Side-chain replacements in an antibody Fv against bacilliredoxin STH2395

The target is bacilliredoxin STH2395 from Symbiobacterium thermophilum: MDLHMFVPDFQAMREELTRLGFEELRTAEEVQEKLPTAKGVTLLAINSMCGCAGGIARPAAALALRQVKPDHLMTVFAGQDKEATAAARALFPQYPPSSPSFAVLKDGQAVAMIPRSQIEGSDPQTVAQRIVEAVQAARG

The starting Fv, numbered sequentially along each chain, is: VH: QVQLQESGPGLVKPSETLSLTCTVSGFTMKYHAFHWVRQAPGKGLEWLGVIYVSGYTRYNTPFTSRLTISVDTSKNQFSLKLSSVTAADTAVYYCARNGDGGFDHWGQGTLVTVSS VL: EIVLTQSPDFQSVTPKEKVTITCRASQSVEQALHWYQQKPDQSPKLLIKHADTLESGIPSRFSGSGSGTDFTLTINSLEAEDAATYYCQQNFGRRWTFGQGTKLEIK

Modelled complex:
């Protein structure tokens, strides 16, 4: 019997973003401390176990970060870190829950959202461009 | 018009490999994900897996050791191979396109019977 | 795995009545829930996407609602052509799953 690691796929999914420099927020307390108080432009990735997160959203984040440099990169994992995700969404209650998704915040206030419906039917390059445009617009 | 059409043998012997192709037309594959779904006679729908044009795949757990989905955008096709089939794999097989939510276009379906 | 449980399994219905079908997810799927209609010997047809959004070309008598774990498909004035099996489907999780189906027949 071959020993092979049955590492949970969700850890690999987290690392796809943390390797890009996203700070993972796992608790509501971490979110409340760091997200609303971040000065400048924050790109928040709402990560997911969904196939479109792996096939589109996380690759799109990688492509976008070759073109723009937000002041902060943060992520919460929907479905895994439920309290952290809910705490983040409390900052933009005008947007219905959507995973995977990206939010762009300026000085802790959400100014753009790229919801699942704009990711699921698209491709990494198109979603990356939406991220780039949202980050640039937030800077002014 | 967006169209998807399944093709392949309707009869497959036990222990062999079921192989199907879905040919698509009326849209550019670059922007979509593609699925295989099956329905055993008189039963509900069962999702088999998805492929993104990038080659990223996800398979339903019972099929991870037997299923391969591939895509060839130059031929406007994606395909399914299901190895080591048994009578339990007898079903109508559908290919489907992922819309901006759910499966917005489906093929007509093709019955595949696994029988000696 | 996210299990979707539909209710009822079967319903005999009268034309022009309002029909409600429910789908309950074993865990939250947010709004990543979609509804399909399947008539005998036909492919499934997408009716509702993202819990509450009507697909283009679908009659307005169909509507969807819900978020999280509890979802409803409503047919506000049933027509004879609406006799079919209805499925909910989620694509929030790692694996995509369908409900077991709800068969509607005309009385």
């Amino acid at each position: 019997m071959d020993l092979h690691m049955f590492v949970p796929d969700f850890q690999a999914m987290r690392e796809e973003l943390t390797r890009l420099g996203f700070e993972e927020l796992r608790t509501a307390e971490e979110v409340q401390e760091k997200l609303p108080t971040a000065k400048g432009v924050t790109l928040l990735a709402i990560n997911s176990m969904c196939g479109c997160a792996g096939g589109i959203a996380r690759p799109a984040a990688a492509l976008a970060l070759r073109q723009v440099k937000p002041d902060h990169l943060m992520t919460v994992f929907a479905g895994q870190d439920k309290e952290a995700t809910a705490a983040a969404r409390a900052l933009f209650p005008q947007y219905p829950p959507s995973s995977p998704s990206f939010a762009v915040l300026k000085d802790g206030q959400a100014v753009a959202m790229i919801p699942r419906s704009q990711i699921e039917g698209s491709d990494p390059q198109t979603v990356a461009q939406r991220i780039v445009e949202a980050v640039q617009a937030a800077r002014g | 018009q967006v169209q998807l059409q399944e093709s392949g043998p309707g009869l497959v012997k036990p222990s062999e490999t079921l192989s199907l192709t879905c040919t698509v037309s009326g849209f550019t594959m670059k922007y979509h994900a593609f699925h295989w779904v099956r329905q055993a006679p008189g039963k509900g729908l069962e999702w088999l897996g998805v492929i993104y044009v990038s080659g990223y795949t996800r398979y339903n757990t019972p099929f991870t050791s037997r299923l391969t989905i591939s895509v060839d955008t130059s031929k406007n096709q994606f395909s399914l191979k299901l190895s080591s089939v048994t009578a339990a794999d007898t079903a109508v097989y559908y290919c489907a396109r992922n819309g901006d939510g759910g499966f917005d276009h489906w093929g007509q379906g093709t019955l595949v019977t696994v029988s000696s | 795995e996210i299990v979707l449980t539909q209710s009822p399994d079967f319903q005999s219905v009268t034309p022009k009545e309002k029909v409600t079908i429910t789908c309950r997810a074993s865990q939250s799927v947010e709004q990543a829930l979609h509804w399909y209609q399947q008539k005998p010997d036909q492919s499934p047809k997408l009716l509702i996407k993202h819990a509450d959004t009507l697909e283009s070309g679908i009659p307005s008598r169909f509507s969807g609602s819900g978020s999280g774990t509890d979802f409803t498909l409503t047919i506000n004035s049933l027509e004879a052509e609406d006799a079919a099996t209805y499925y909910c489907q989620q694509n929030f999780g790692r694996r995509w799953t369908f409900g077991q189906g709800t068969k509607l027949e005309i009385k």

All structures and outcomes below are computed predictions, and none has been checked by experiment.

Design 1 applies VH p.Tyr31Phe + VH p.Asp100Gly + VL p.Glu30Ser to the starting template. VH Tyr31 rests against target Asp123, and VH Asp100 grazes Ser117, Glu120 and Gly121. VL Glu30 forms a salt bridge with target Arg89, hydrogen-bonds to Ser99 and contacts Pro97 and Ser98. The design is predicted to bind far worse. No reliable pose emerges, so the loss of the glutamate's polar bonds is only a suspected cause.

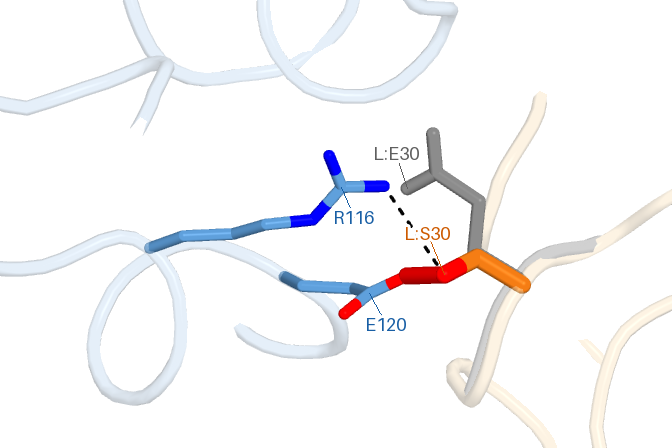
VL p.Glu30Ser, with the old binder overlaid on the new pose, shows the old side chain in gray, the new in orange and target Arg116 and Glu120 in blue. Only one of the repeated predictions is pictured each time, with dashes for its possible hydrogen bonds; some don't hold up in repeat predictions, and the text doesn't count them.

Design 2 makes just VH p.Tyr31Arg + VH p.Asp100Gly, again replacing the tyrosine on target Asp123 and the aspartate near Glu120. The predicted effect is strongly positive, and this becomes the template. VH Arg31 forms a salt bridge with target Asp123 and contacts Ser122, while VH His32 gains a hydrogen bond to the Gly121 backbone. Adding a positive charge and removing a negative one probably suits this acidic patch, though their contributions cannot be separated.

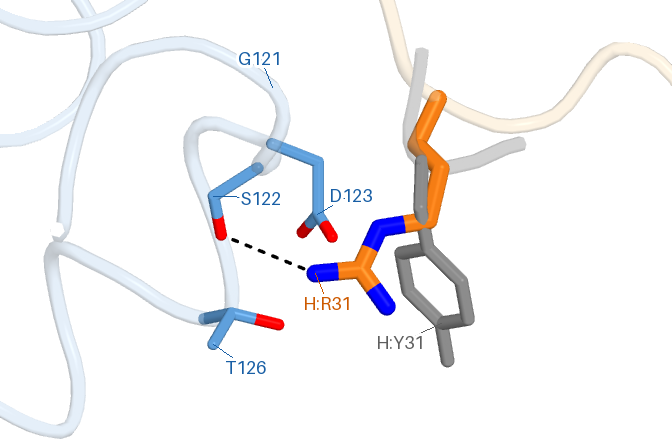
VH p.Tyr31Arg is shown with target Gly121, Ser122, Asp123 and Thr126.

Design 3 is VH p.His32Gln + VL p.Ala32Ser. The histidine bonds to target Gly121, and the alanine hardly reaches Arg116. The pair is expected to reduce affinity. VL Ser32 hydrogen-bonds to target Arg116, but VH Gln32 finds no lasting contact and VH Arg31 leaves Ser122, losses that may outweigh the new bond.

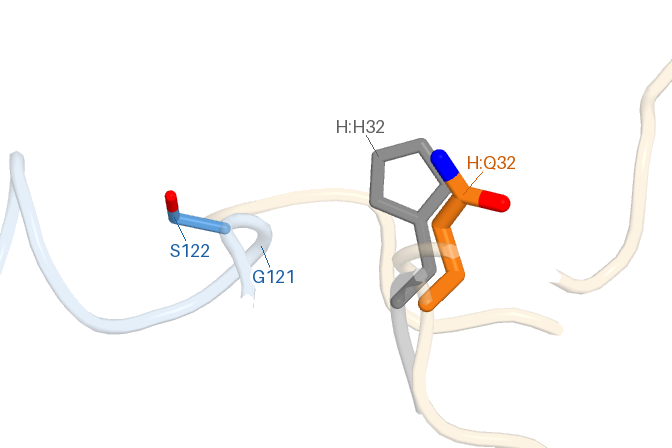
VH p.His32Gln appears with target Gly121 and Ser122.

Design 4 combines VL p.Ala32Ser + VL p.Arg94Leu. The alanine lies near target Arg116, while the CDR-L3 arginine pairs with Asp9 and contacts Met49. Predicted affinity is about the same, and the template stays. The serine again bonds to target Arg116, and the leucine lies against Pro8 and Met49, perhaps offsetting the lost salt bridge.

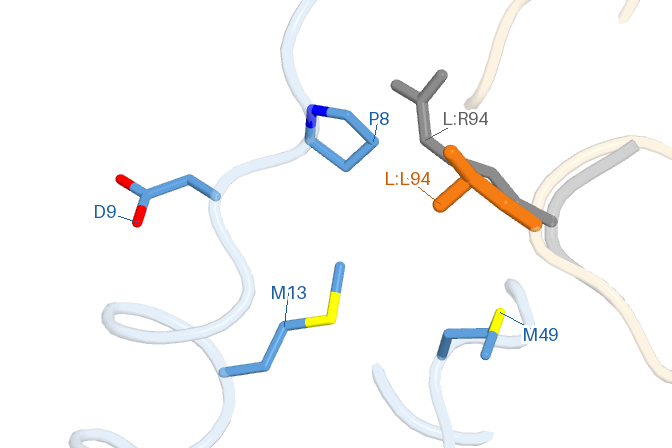
VL p.Arg94Leu is drawn with target Pro8, Asp9, Met13 and Met49.

Design 5, VH p.Arg58Phe + VL p.Gln31Leu, changes two marginal contacts: the arginine skims target Asp9, Met13, Met49 and Gly51, and the glutamine skims Pro96. The predicted effect is neutral, so neither is kept. Phenylalanine now meets target Gly51 and leucine meets Pro96, but VH Arg31 loses its salt bridge, possibly cancelling any gain.

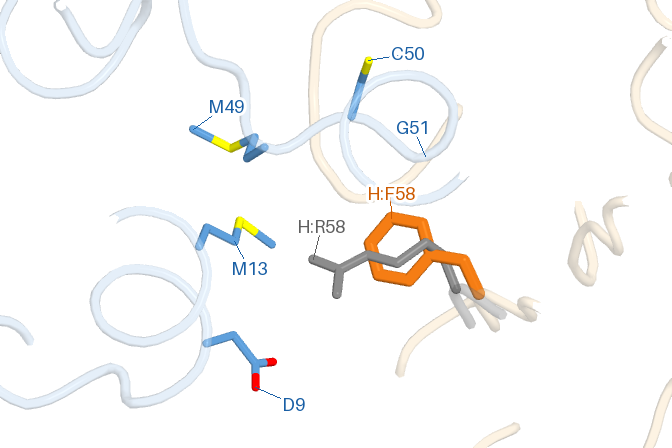
VH p.Arg58Phe is shown with target Met49, Cys50 and Gly51.

Design 6 carries VH p.His32Gln + VL p.His50Tyr + VL p.Arg94Leu. VH His32 bonds to target Gly121, VL His50 in CDR-L2 only brushes Ser117 and Glu120, and VL Arg94 engages Asp9 and Met49. The combination is expected to enhance affinity and becomes the template. VL Tyr50 lies against target Arg116 and Ser117 and hydrogen-bonds to Glu120, which also gains a bond from the VH Gly101 backbone. VL Leu94 meets target Pro8, Phe10 and Met49, while VH Gln32 makes little contact. The tyrosine's longer reach is a plausible explanation, although it is not tested alone.

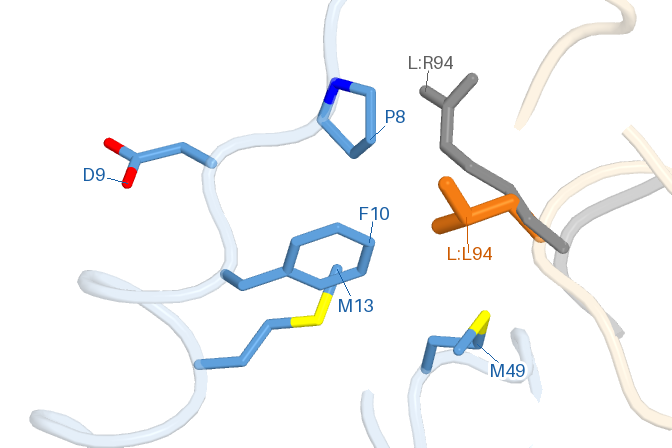
VL p.Arg94Leu appears with target Pro8, Asp9, Phe10 and Met49.

Design 7 is VH p.Arg31Tyr + VH p.Arg58His + VL p.Leu94Arg. VH Arg31 bonds to target Asp123 and Thr126, VH Arg58 sits loosely by Met49, and VL Leu94 covers the hydrophobic patch around Pro8. Predicted binding hardly changes, and the template stands. Tyrosine contacts target Asp123 and Gln125, histidine bonds to the Met49 backbone, and arginine pairs with Asp9, so one salt bridge may compensate for another.

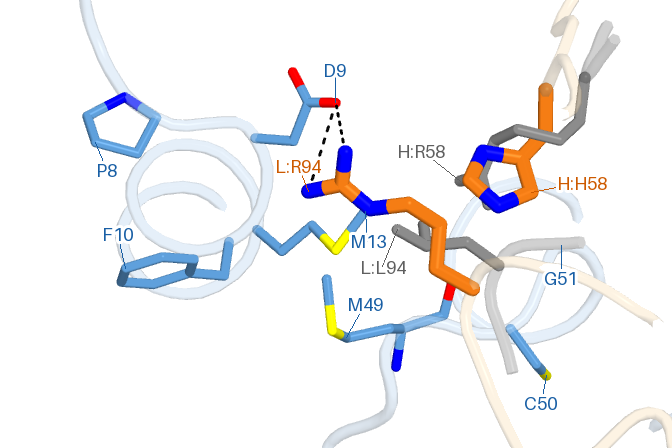
VL p.Leu94Arg and VH p.Arg58His are drawn with target Pro8, Asp9, Met49 and Gly51.

Design 8 introduces VH p.Phe103Leu + VL p.Ala32Ser. The CDR-H3 phenylalanine has no stable target contact, and the alanine scarcely meets target Arg116. This design is predicted to bind better and is the new template. The serine hydroxyl bonds to target Arg116, while the leucine remains out of contact. The same bond accompanies no improvement in designs 3 and 4, so contacts alone do not explain the gain.

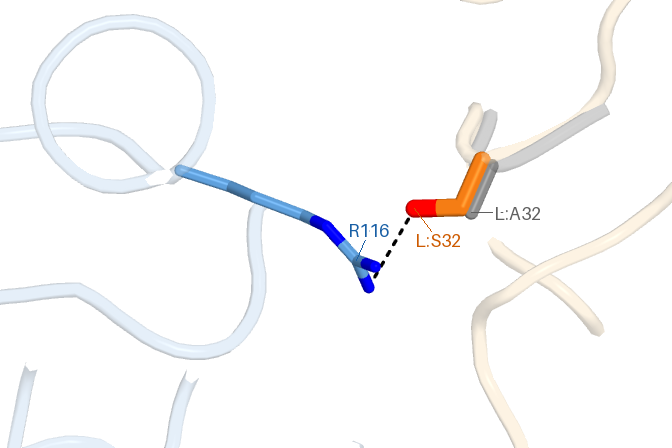
VL p.Ala32Ser is shown with target Arg116.

Design 9 makes VL p.Tyr50His + VL p.Leu94Arg. The tyrosine engages target Arg116, Ser117 and Glu120, and the leucine touches Pro8, Phe10 and Met49. Here the predicted effect is negative. Histidine retains only target Ser117, and arginine loses Phe10 without recovering its salt bridge. Target Glu120 loses its bonds to both VL Tyr50 and VH Gly101, which probably contributes.

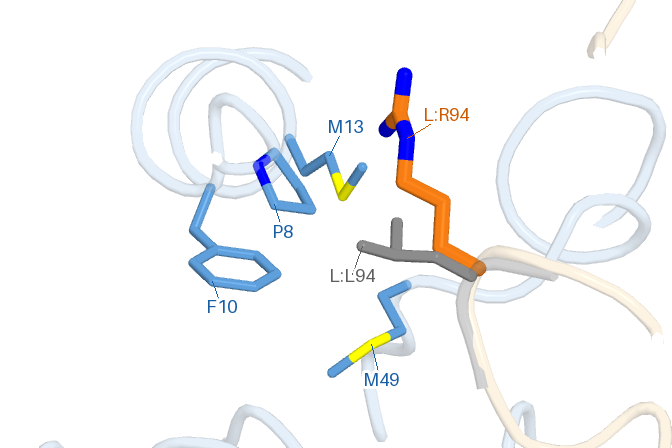
VL p.Leu94Arg appears with target Pro8, Phe10, Met13 and Met49.

Design 10 is VH p.Gly101Tyr + VL p.Phe92Gln. The glycine backbone bonds to target Glu120, and the phenylalanine rests on Gly79. The replacements are expected to reduce affinity sharply. Glutamine hydrogen-bonds to target Ser99 and Arg116, but tyrosine finds no stable partner, and VH Tyr52 loses its bond to Gly51 and contact with Gly55. A bulky residue in CDR-H3 may disturb the fit.

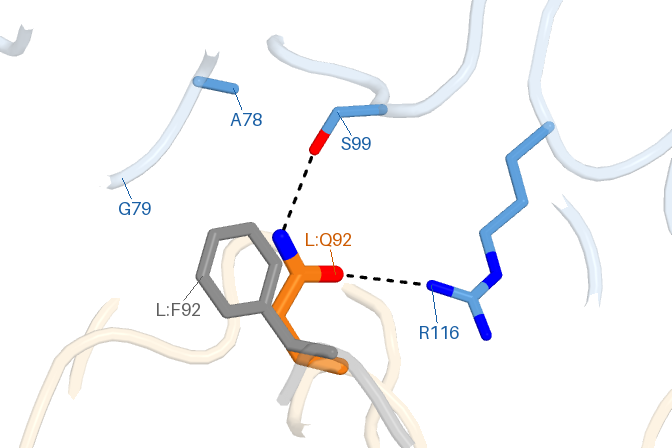
VL p.Phe92Gln is drawn with target Ala78, Gly79, Ser99 and Arg116.

Design 11 pairs VL p.Glu30Ser + VL p.Tyr50His. The glutamate bonds to target Arg89 and Ser99, the tyrosine to Glu120. It is predicted to bind far worse, and its placement is too uncertain to assign contacts. The resemblance to design 1 suggests that VL Glu30 is an anchor, though neither design isolates it.

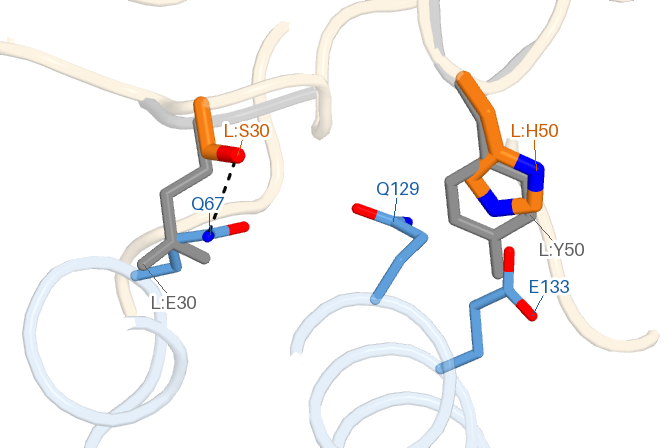
VL p.Glu30Ser and VL p.Tyr50His, with the old binder overlaid on the new pose, appear with target Gln67, Gln129 and Glu133.

Design 12 carries VL p.Tyr50Arg + VL p.Gly93Ile. The tyrosine spans target Arg116, Ser117 and Glu120, while the glycine grazes Met49 and Cys50. The predicted effect is strongly negative. Isoleucine reaches target Met49, but arginine only skims Pro97 and Arg116, and VH Gly101 releases Glu120. Lost hydrogen bonds and repulsion from target Arg116 are likely causes.

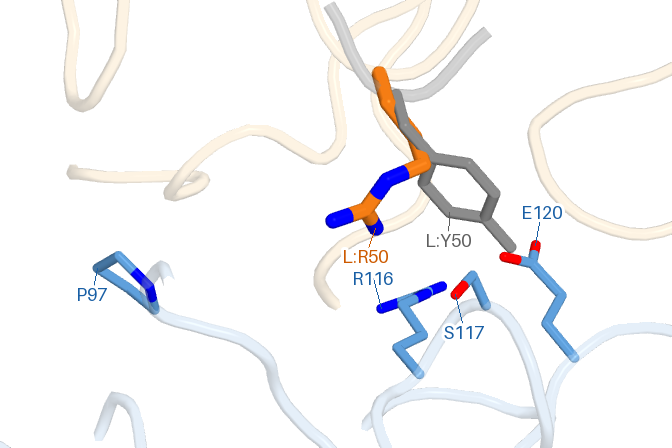
VL p.Tyr50Arg is shown with target Pro97, Arg116, Ser117 and Glu120.

Design 13 applies VH p.Arg31Tyr + VH p.Arg58His + VL p.Leu94Arg to the current template, where these residues engage target Asp123, the Met49 backbone and the Pro8 patch, respectively. Expected affinity is essentially unchanged, and the template remains. Tyrosine contacts target Asp123 and Pro124, histidine bonds to the Gly51 backbone, and arginine lies along Pro8 and Met49. These contacts may make up for the lost salt bridge, even without a new one to target Asp9.

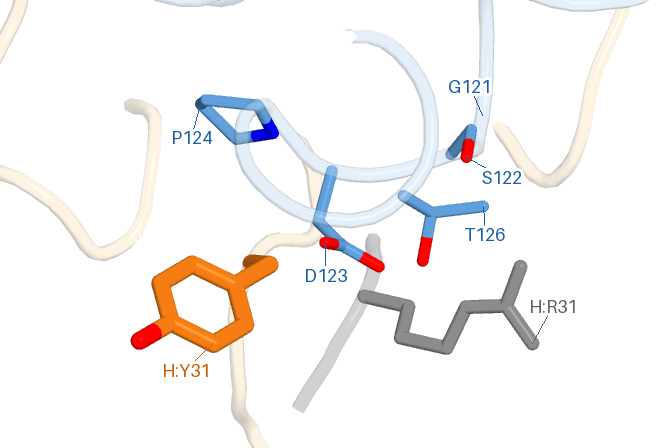
VH p.Arg31Tyr appears with target Ser122, Asp123, Pro124 and Thr126.

Design 14 is VH p.Gly101Arg + VL p.Tyr50Leu + VL p.Trp96Tyr. The glycine and tyrosine both bond to target Glu120, which the tryptophan just reaches. The set is expected to reduce affinity greatly. VL Tyr96 bonds to target Glu120, but arginine and leucine merely brush Ser117. The new bond apparently cannot replace those lost, and the added positive charge forms no salt bridge.

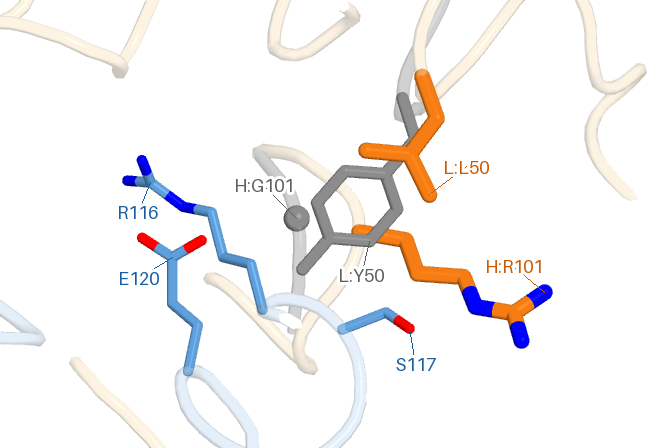
VL p.Tyr50Leu and VH p.Gly101Arg are drawn with target Arg116, Ser117 and Glu120.

Design 15 combines VH p.Tyr56Thr + VH p.Gly101Lys + VL p.Leu94Trp. The CDR-H2 tyrosine covers target Gly51, Gly54 and Gly55, the glycine bonds to Glu120, and the leucine meets Pro8, Phe10 and Met49. This design is predicted to bind much worse. Tryptophan contacts target Phe6, Pro8 and Met13, while threonine and lysine make no persistent contact. Uncovering the glycine-rich helix and disturbing CDR-H3 may both matter.

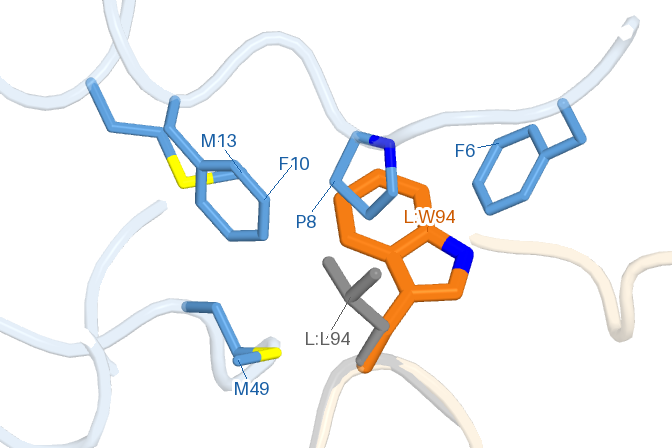
VL p.Leu94Trp is shown with target Phe6, Pro8, Phe10, Met13 and Met49.

Design 8 is the best overall, predicted to bind far better than the start through a confidently modelled interface. It carries VH p.Tyr31Arg + p.His32Gln + p.Asp100Gly + p.Phe103Leu and VL p.Ala32Ser + p.His50Tyr + p.Arg94Leu.

Its sequence is: VH: QVQLQESGPGLVKPSETLSLTCTVSGFTMKRQAFHWVRQAPGKGLEWLGVIYVSGYTRYNTPFTSRLTISVDTSKNQFSLKLSSVTAADTAVYYCARNGGGGLDHWGQGTLVTVSS VL: EIVLTQSPDFQSVTPKEKVTITCRASQSVEQSLHWYQQKPDQSPKLLIKYADTLESGIPSRFSGSGSGTDFTLTINSLEAEDAATYYCQQNFGLRWTFGQGTKLEIK

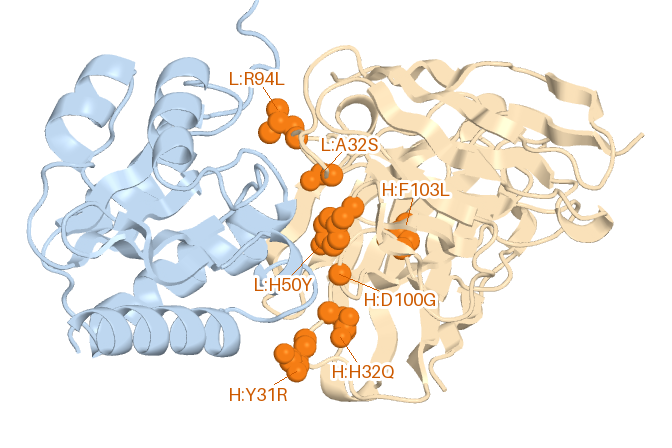
The whole complex shows the target in pale blue, the binder in pale orange and side chains that differ from the start as orange spheres.

The predictions favor a hydrogen-bond network around target Arg116 and Glu120, supplied by VL Tyr50, Ser32 and Asn91 and by VH Asn98 and the VH Gly101 backbone. They also favor an acidic VL Glu30 facing target Arg89 and Ser99, and aromatic VH Tyr52 and Tyr56 over the glycine-rich helix. VH Arg31 together with VH Gly100 suits the target's acidic patch, and VL Leu94 suits its hydrophobic one, although VH 31, VH 58 and VL 94 tolerate alternatives in some combinations. The changes to avoid, all judged alongside other replacements, are a large side chain at VH 101, loss of VL Glu30, VL Tyr50 or VH Tyr56, and possibly a polar residue in place of VL Phe92.